# Designing a minibinder against adenine phosphoribosyltransferase

The target was adenine phosphoribosyltransferase from Bacteroidota.

Target sequence: MEEYKNLIRQLQDFPKKGILFQDINPLLSNWKALQSASTELSDRVSDIMPFVSKVLAVEARGFIMGGILATLMEAGFVPIRKKGKLPAYETLRTIDYQLEYGTDSLCLDMSLVNYNDKIVIFDDVLATGGTAEAVYNLLLQEMKQGKLAPIEKNNICFAFMLDIEFLKGKQYLLEHTGLPKENIISLMSL

Starting binder sequence: QGLTKEAVRSLYDLYKQGDDEGINAILDASDPEARRKLEALLVVFREIDESEAEDAVATAMKLAQ

Co-folded model of the target and the binder:
């Protein structure tokens, strides 16, 4: 079932006049395409990590497919939000990270993550890799504090709907996390 | 022969201005490979927040000729 590939190819082949600029929305609005894309991404993750217990998804559009992936994998969903968008729980963890032009901040409630969780870090678009690395670095800090098991290829992976290949975000993640390439999974590339 | 720094900067400036005609002119003037990359950047601009979009622009400019 590859209806989502046809939708993406049609947008890429057809007009340059803005329709391509919103190519993920037609996929989201077509339930068969959304279901098949989610199922295929879930299957690719399962080939690497047969048991996933948490999907950590980055706001905002990452929540849509991230929630679907969580239910498909029988995993808990953990939202990753911009700083200030979650209550100031004692278990709230915030990470500031450097971008080319400044800093940004993400937060999540670590009470939702257990020591032995098998984790998927999900976002809808992989661009430079900086946001995904920030989530990984937050988990690395928790591992160093003994709150997560050692991060290895069998307990963490990245999943994306769309990889913007020429920005080399996948290469950036490989270099900055040390995970093998099979642990960085994208459903589609541009 | 591919993506230029000038095209990347101009694309982002035109995107922020909402100048669709200017965007189309840049795309039309680009070879097929550069056009695909510029179109991919427009997806980035629409899907991620401004700080991450600026990061993507900076990265694209480093990769451009």

Every structure and effect on binding described here came from computation, so each is a plausible guess rather than a measurement.

## Glu47Tyr and Glu54Arg

Our first design combined Glu47Tyr with Glu54Arg, and the pair was predicted to be harmless, though no improvement. On the binder's third helix, Glu47 had formed a salt bridge with target Arg61 while sitting uncomfortably near the acidic Asp124. Tyrosine gave up both and made hydrogen bonds along the target loop from Gln22 to Ile24, perhaps an even trade. On the fourth helix, Arg54 rested against target Tyr101 as glutamate had. The parent sequence remained the starting one.

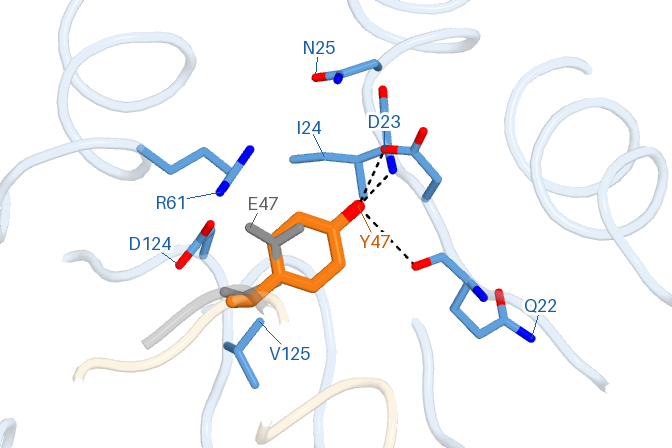
Glu47Tyr beside target Gln22, Asp23, Ile24 and Arg61, with the old side chain in gray, the new one in orange and target residues in blue. In every panel, a dashed line is a polar contact in that particular model; only those that persist from model to model count as bonds in the text.

## Asp55Glu

Next came Asp55Glu, with no computed change in binding. The longer acid, in helix 4, kept the contact with target Leu99 and the hydrogen bond to the backbone of Glu100. It escaped the charge of Glu100 but lost a hydrogen bond to Thr128. Those effects may have cancelled, and the substitution was set aside.

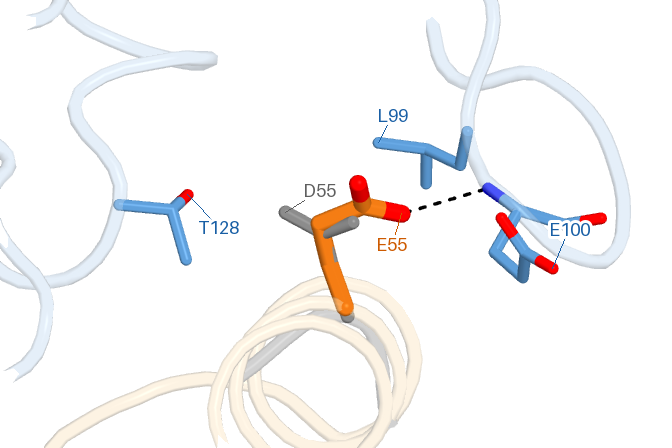
Asp55Glu with target Leu99, Glu100 and Thr128.

## Glu47Met and Glu54Arg

Pairing Glu47Met with Glu54Arg was also predicted to be harmless, without displacing the parent sequence. Methionine lay against target Arg61 and Val125, having shed both the salt bridge and the repulsion from Asp124. Arg54 again met target Tyr101. With two different uncharged replacements tolerated, the salt bridge at binder position 47 looked dispensable.

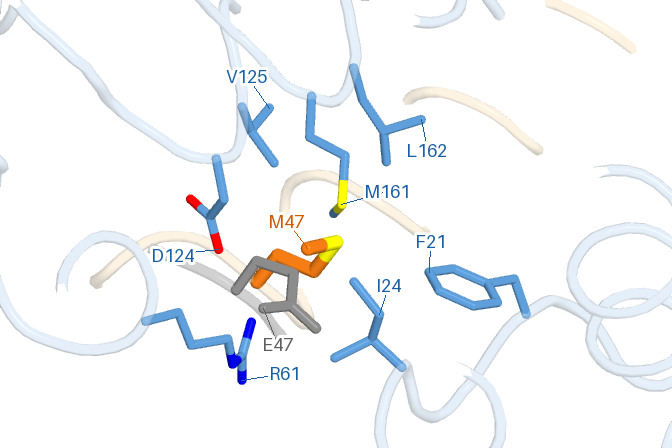
Glu47Met among target Ile24, Arg61, Asp124 and Val125.

## Leu41Phe and Glu54Leu

Leu41Phe together with Glu54Leu was computed to be unfavorable, and both were dropped. Each kept its partners: Phe41, in helix 3, touched target Phe166 and Leu167, and Leu54 touched target Tyr101. Elsewhere, helix 3 gained contacts with target Ile164 and Leu190 but lost others with Leu20 and Arg61. The larger ring may have nudged the helix, although neither substitution could be blamed alone.

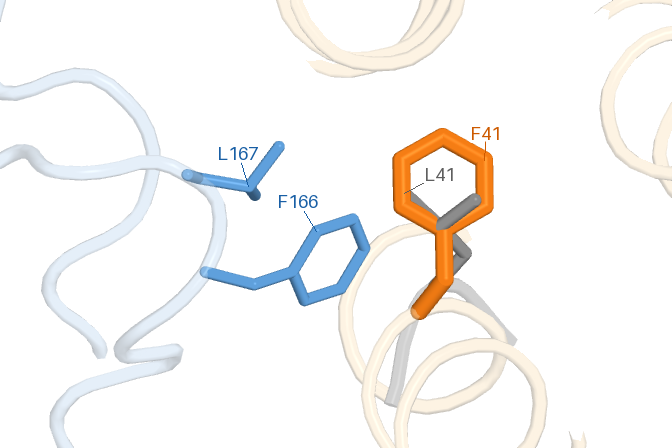
Leu41Phe next to target Phe166 and Leu167.

## Val43Asn

For Val43Asn, the prediction was very harmful. This helix 3 valine had nestled against target Leu190, whereas asparagine contacted Gln22 instead, and binder Glu39 also moved from target Leu20 to Gln22. A polar amide is a poor partner for leucine, so the loss of a hydrophobic anchor was the likely cause. Valine stayed.

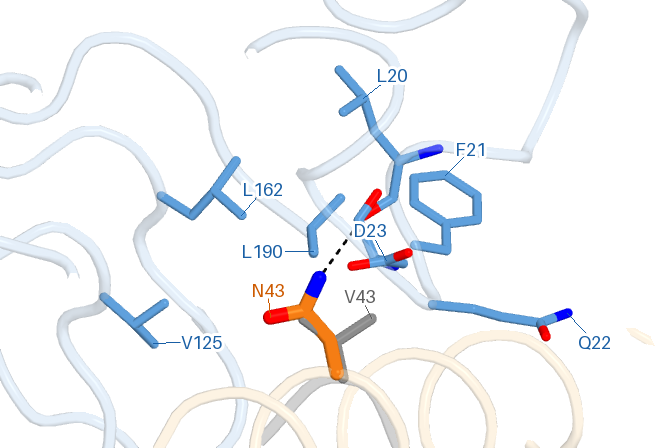
Val43Asn with target Leu20, Gln22 and Leu190.

## Ile26Thr

Ile26Thr was computed to be neutral and was not adopted. Neither side chain at this helix 2 position had any lasting contact with the target. Binder Glu39 picked up target Pro15, and the binder's backbone at Glu47 hydrogen-bonded to target Arg61, but these distant adjustments apparently mattered little.

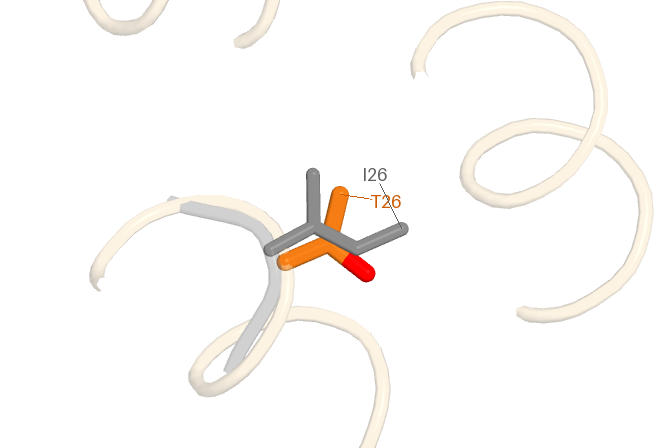
Ile26Thr, with no target residue near enough to be drawn.

## Glu52Leu and Ala58Asn

Two helix 4 substitutions, Glu52Leu and Ala58Asn, were jointly predicted to be harmful. Leucine removed a repulsion from target Asp104 and reached Tyr97, but could not keep glutamate's hydrogen bond to Thr131. Asn58 hydrogen-bonded to target Glu100 while losing alanine's contact with Tyr101, and binder Asp55 let go of Glu100. The lost interactions seemingly outweighed the new ones, and the parent sequence stood.

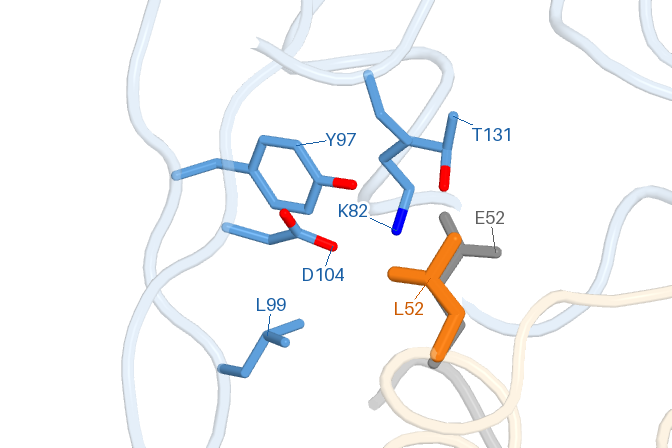
Glu52Leu near target Tyr97, Asp104 and Thr131.

## Glu47Met and Asp55Glu

We then saw Glu47Met combined with Asp55Glu, which was computed to be favorable and became the new parent sequence. Met47 traded the Arg61 salt bridge for close contact with target Asp23, Ile24 and Val125, and no longer put a negative charge beside Asp124. Glu55 held on to target Leu99 and the Glu100 backbone, though it lost Thr128 and remained near the charge of Glu100.

A flexible, uncharged side chain plausibly suited the partly greasy, partly acidic surface facing position 47. However, each substitution had appeared earlier in a design that gained nothing, so the credit belonged to the pair.

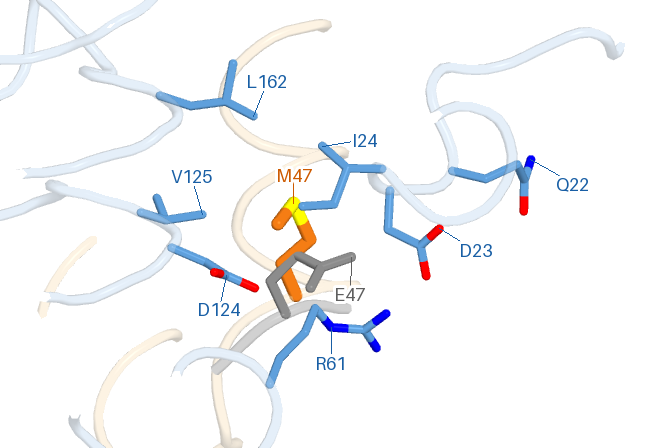
Glu47Met beside target Asp23, Ile24, Arg61, Asp124 and Val125.

## Glu54Tyr

Glu54Tyr on its own was predicted to be severely harmful and was discarded. Glutamate had leaned on target Tyr101, and one might have imagined the two rings stacking. Instead, the binder could no longer be placed reliably on the target, leaving no trustworthy contacts to explain the loss.

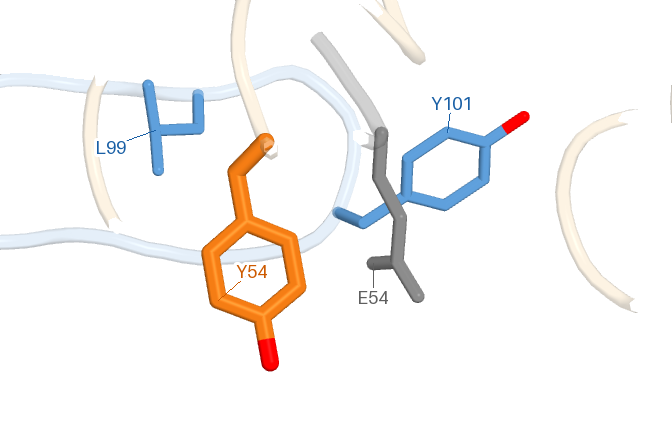
Glu54Tyr with target Leu99 and Tyr101.

## Leu27Phe and Glu54Asp

The design carrying Leu27Phe and Glu54Asp came out as unfavorable in the computation. In helix 2, phenylalanine firmed up what had been a glancing contact with target Leu20. Asp54 lost touch with target Tyr101, perhaps because it was too short, and binder Leu63 left target Leu167. The cost could not be divided between the substitutions, and neither was kept.

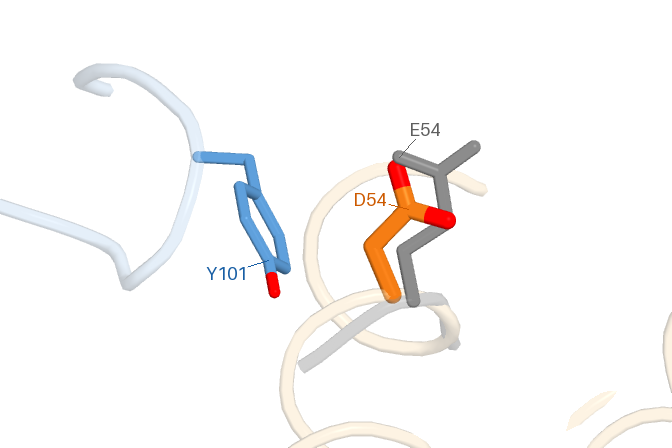
Glu54Asp and target Tyr101.

## Glu55Lys

Reversing a charge with Glu55Lys was predicted to be harmless, but no more than that. Lysine gave up the contact with target Leu99 and the hydrogen bond to the Glu100 backbone, and only grazed Gln98, Glu100, Thr128 and Gly130. Relief of the repulsion from Glu100, plus a new hydrogen bond from binder Glu52 to target Tyr97, may have compensated. The parent sequence kept its glutamate.

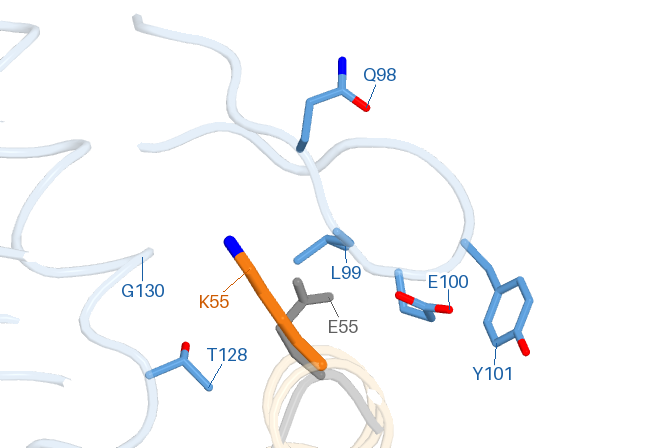
Glu55Lys among target Gln98, Glu100, Thr128 and Gly130.

## Glu55Ser

Glu55Ser likewise made no difference to predicted binding and was not carried forward. Serine retained only the hydrogen bond to the backbone of target Glu100, while binder Glu52 gained a salt bridge to target Lys82 and a hydrogen bond to Tyr97. With acidic, basic and small side chains faring alike, position 55 appeared permissive.

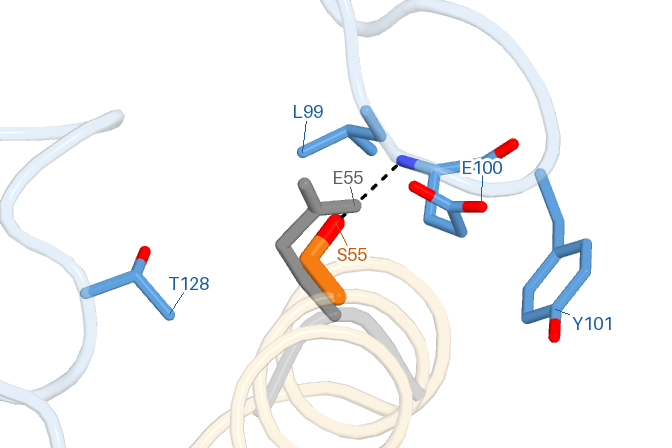
Glu55Ser with target Leu99, Glu100 and Thr128.

## Ile48Lys

Ile48Lys, in the loop between the binder's third and fourth helices, was computed to be highly favorable and entered the parent sequence. Isoleucine had touched target Val125 but offered nothing to the neighboring acids. Lysine kept that contact and added salt bridges to target Asp123 and Asp124.

Here the two parts of lysine both had a use: a hydrocarbon stem for the valine and a positive tip for the aspartates. That match probably drove the gain, even though binder Glu52 now sat near the like charge of target Asp123, and binder Glu54 and Leu63 lost target Tyr101 and Leu167, respectively.

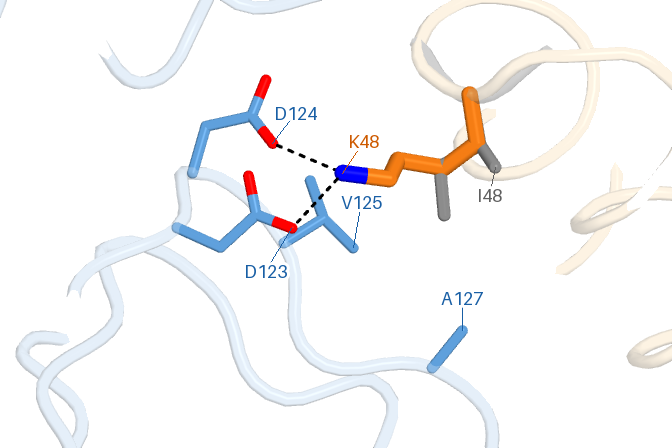
Ile48Lys beside target Asp123, Asp124 and Val125.

## Leu27Arg

Back in helix 2, Leu27Arg was predicted to be harmless and brought no benefit. Neither leucine nor arginine engaged the target consistently, so the added charge presumably had no partner. The binder's backbone at Arg46 gained a hydrogen bond to target Arg61, but the parent sequence was unchanged.

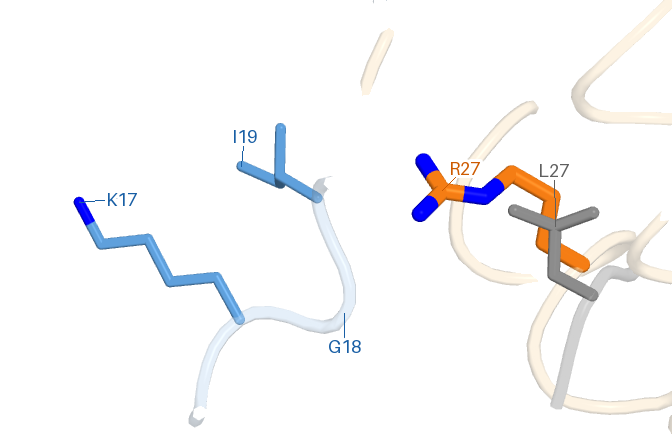
Leu27Arg near target Lys17, Gly18 and Ile19.

## Glu39Pro and Glu52Asp

Glu39Pro with Glu52Asp was computed to be strongly unfavorable, and we moved on without them. Glu39 had lain against target Leu20, and Glu52 had hydrogen-bonded to target Thr131. Afterward, no dependable binding arrangement emerged. Proline lacks the backbone hydrogen a helix needs and may have distorted helix 3, while aspartate may have fallen short of Thr131, but both explanations were conjecture.

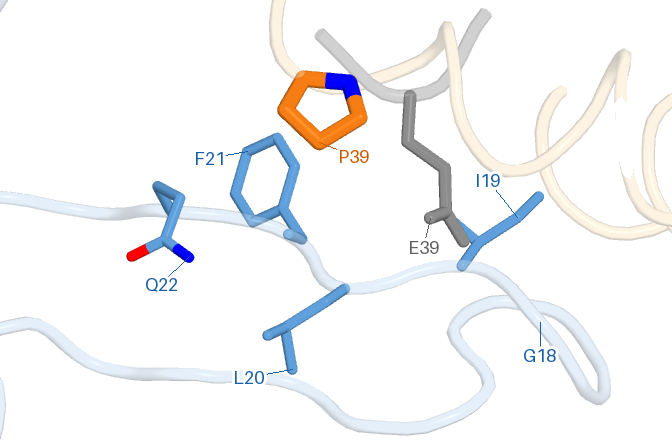
Glu39Pro by the target segment from Gly18 to Gln22, including Leu20.

## Leu41Phe and Glu52Tyr

A very harmful effect was predicted for Leu41Phe plus Glu52Tyr, and the pair was rejected. Phe41 kept leucine's partners, target Phe166 and Leu167. Tyr52 exchanged the Thr131 hydrogen bond for bonds to the backbone of target Val125 and Ala127, and removed the repulsion from Asp123. Yet binder Val44 lost target Ala127, and binder Ala60 and Leu63 both lost target Phe166. The added bulk may have disturbed the hydrophobic fit, through either ring or both.

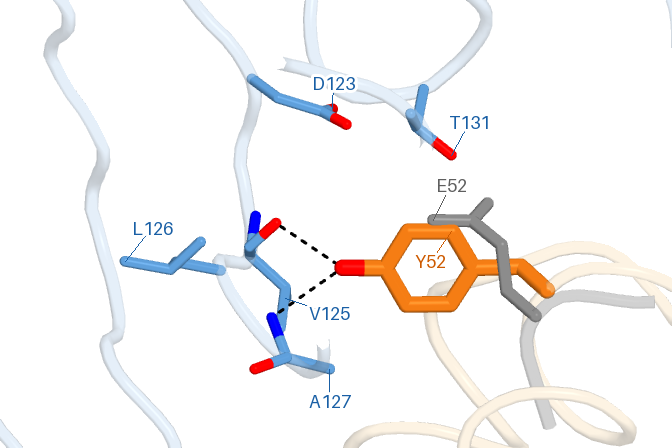
Glu52Tyr with target Asp123, Val125, Ala127 and Thr131.

## Ala56Val

The modest enlargement Ala56Val, in helix 4, was computed to be unfavorable. Alanine had only brushed target Thr128 and Leu167, and valine pressed against both. Meanwhile, binder Thr59 lost target Leu167 and binder Ala40 lost target Phe166, although Leu63 regained Leu167. Valine may have crowded its neighbors, and its branched side chain also suits a helix less well. Alanine was retained.

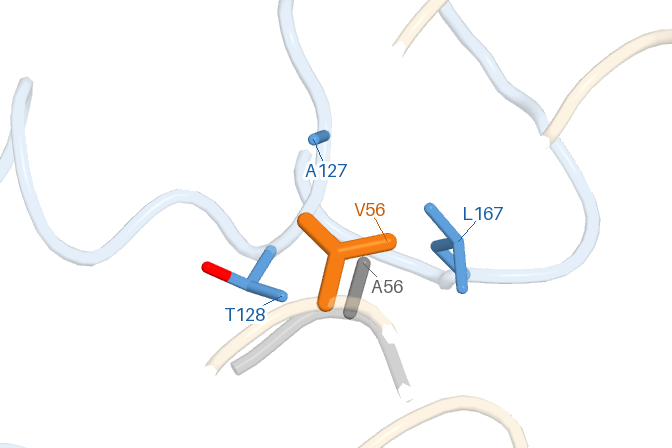
Ala56Val next to target Ala127, Thr128 and Leu167.

## Met47Phe and Lys62Asn

Met47Phe and Lys62Asn together were predicted to be harmful, leaving the parent sequence in place. Phenylalanine covered much the same target surface as methionine, adding Gln22 and a backbone hydrogen bond to Arg61 while losing Asp124. Near the end of helix 4, Asn62 gave up lysine's salt bridge to target Glu100 and found no replacement. That loss was a plausible cause, though it was never tested alone.

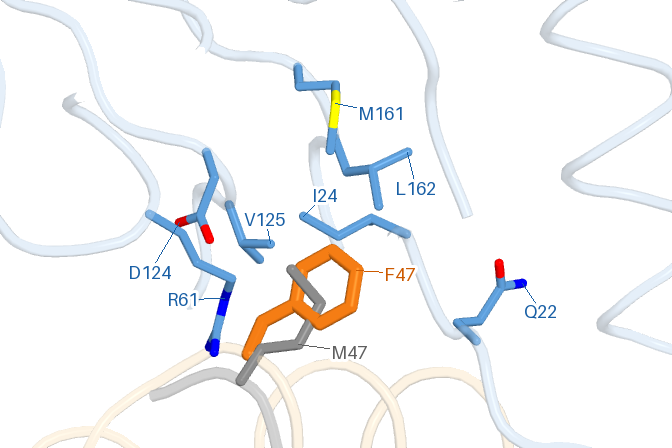
Met47Phe among target Gln22, Ile24, Arg61, Asp124 and Val125.

## The resulting binder

The best design overall carried Glu47Met, Ile48Lys and Asp55Glu. It was predicted to bind far better than the starting sequence, with a confidently modelled interface.

Final binder sequence: QGLTKEAVRSLYDLYKQGDDEGINAILDASDPEARRKLEALLVVFRMKDESEAEEAVATAMKLAQ

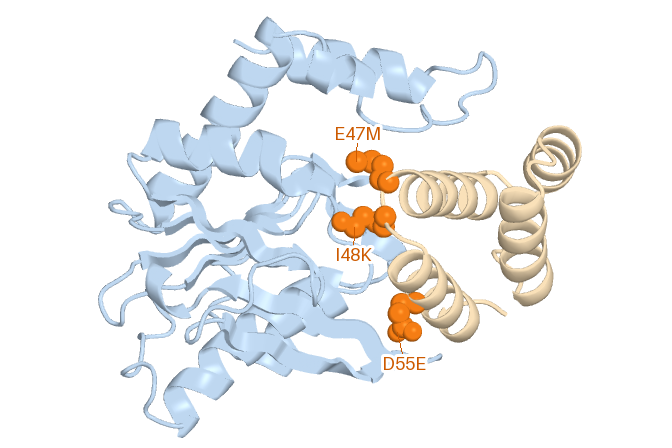
The whole final complex, with the target in pale blue, the binder in pale orange and the side chains that differ from the start as orange spheres.

## What this target wanted from a binder

Most clearly, the predictions favored lysine at binder position 48, bridging target Asp123 and Asp124 while touching Val125. Next to it they favored an uncharged methionine at 47, which helped in combination with Glu55.

They also favored a hydrophobic face of modest-sized side chains. Binder Val43 met target Leu190, Val44 met target Ala127 and Ile164, and binder Ala40, Leu41, Thr59, Ala60 and Leu63 gathered around target Phe166 and Leu167. Polar links completed the modelled interface: binder Asp49 to target Lys82, Ser51 to Asp104, Glu52 to Thr131 and Lys62 to Glu100. Binder positions 26 and 55 tolerated change, as did 27 with arginine.

As single substitutions, the predictions disfavored asparagine at 43, tyrosine at 54 and valine at 56. With less certainty, because they came in pairs, they argued against proline at 39, phenylalanine at 41, and replacing Glu52 or Lys62. Overall, they favored matching the target's acidic patch with a positive charge while preserving the existing hydrophobic fit.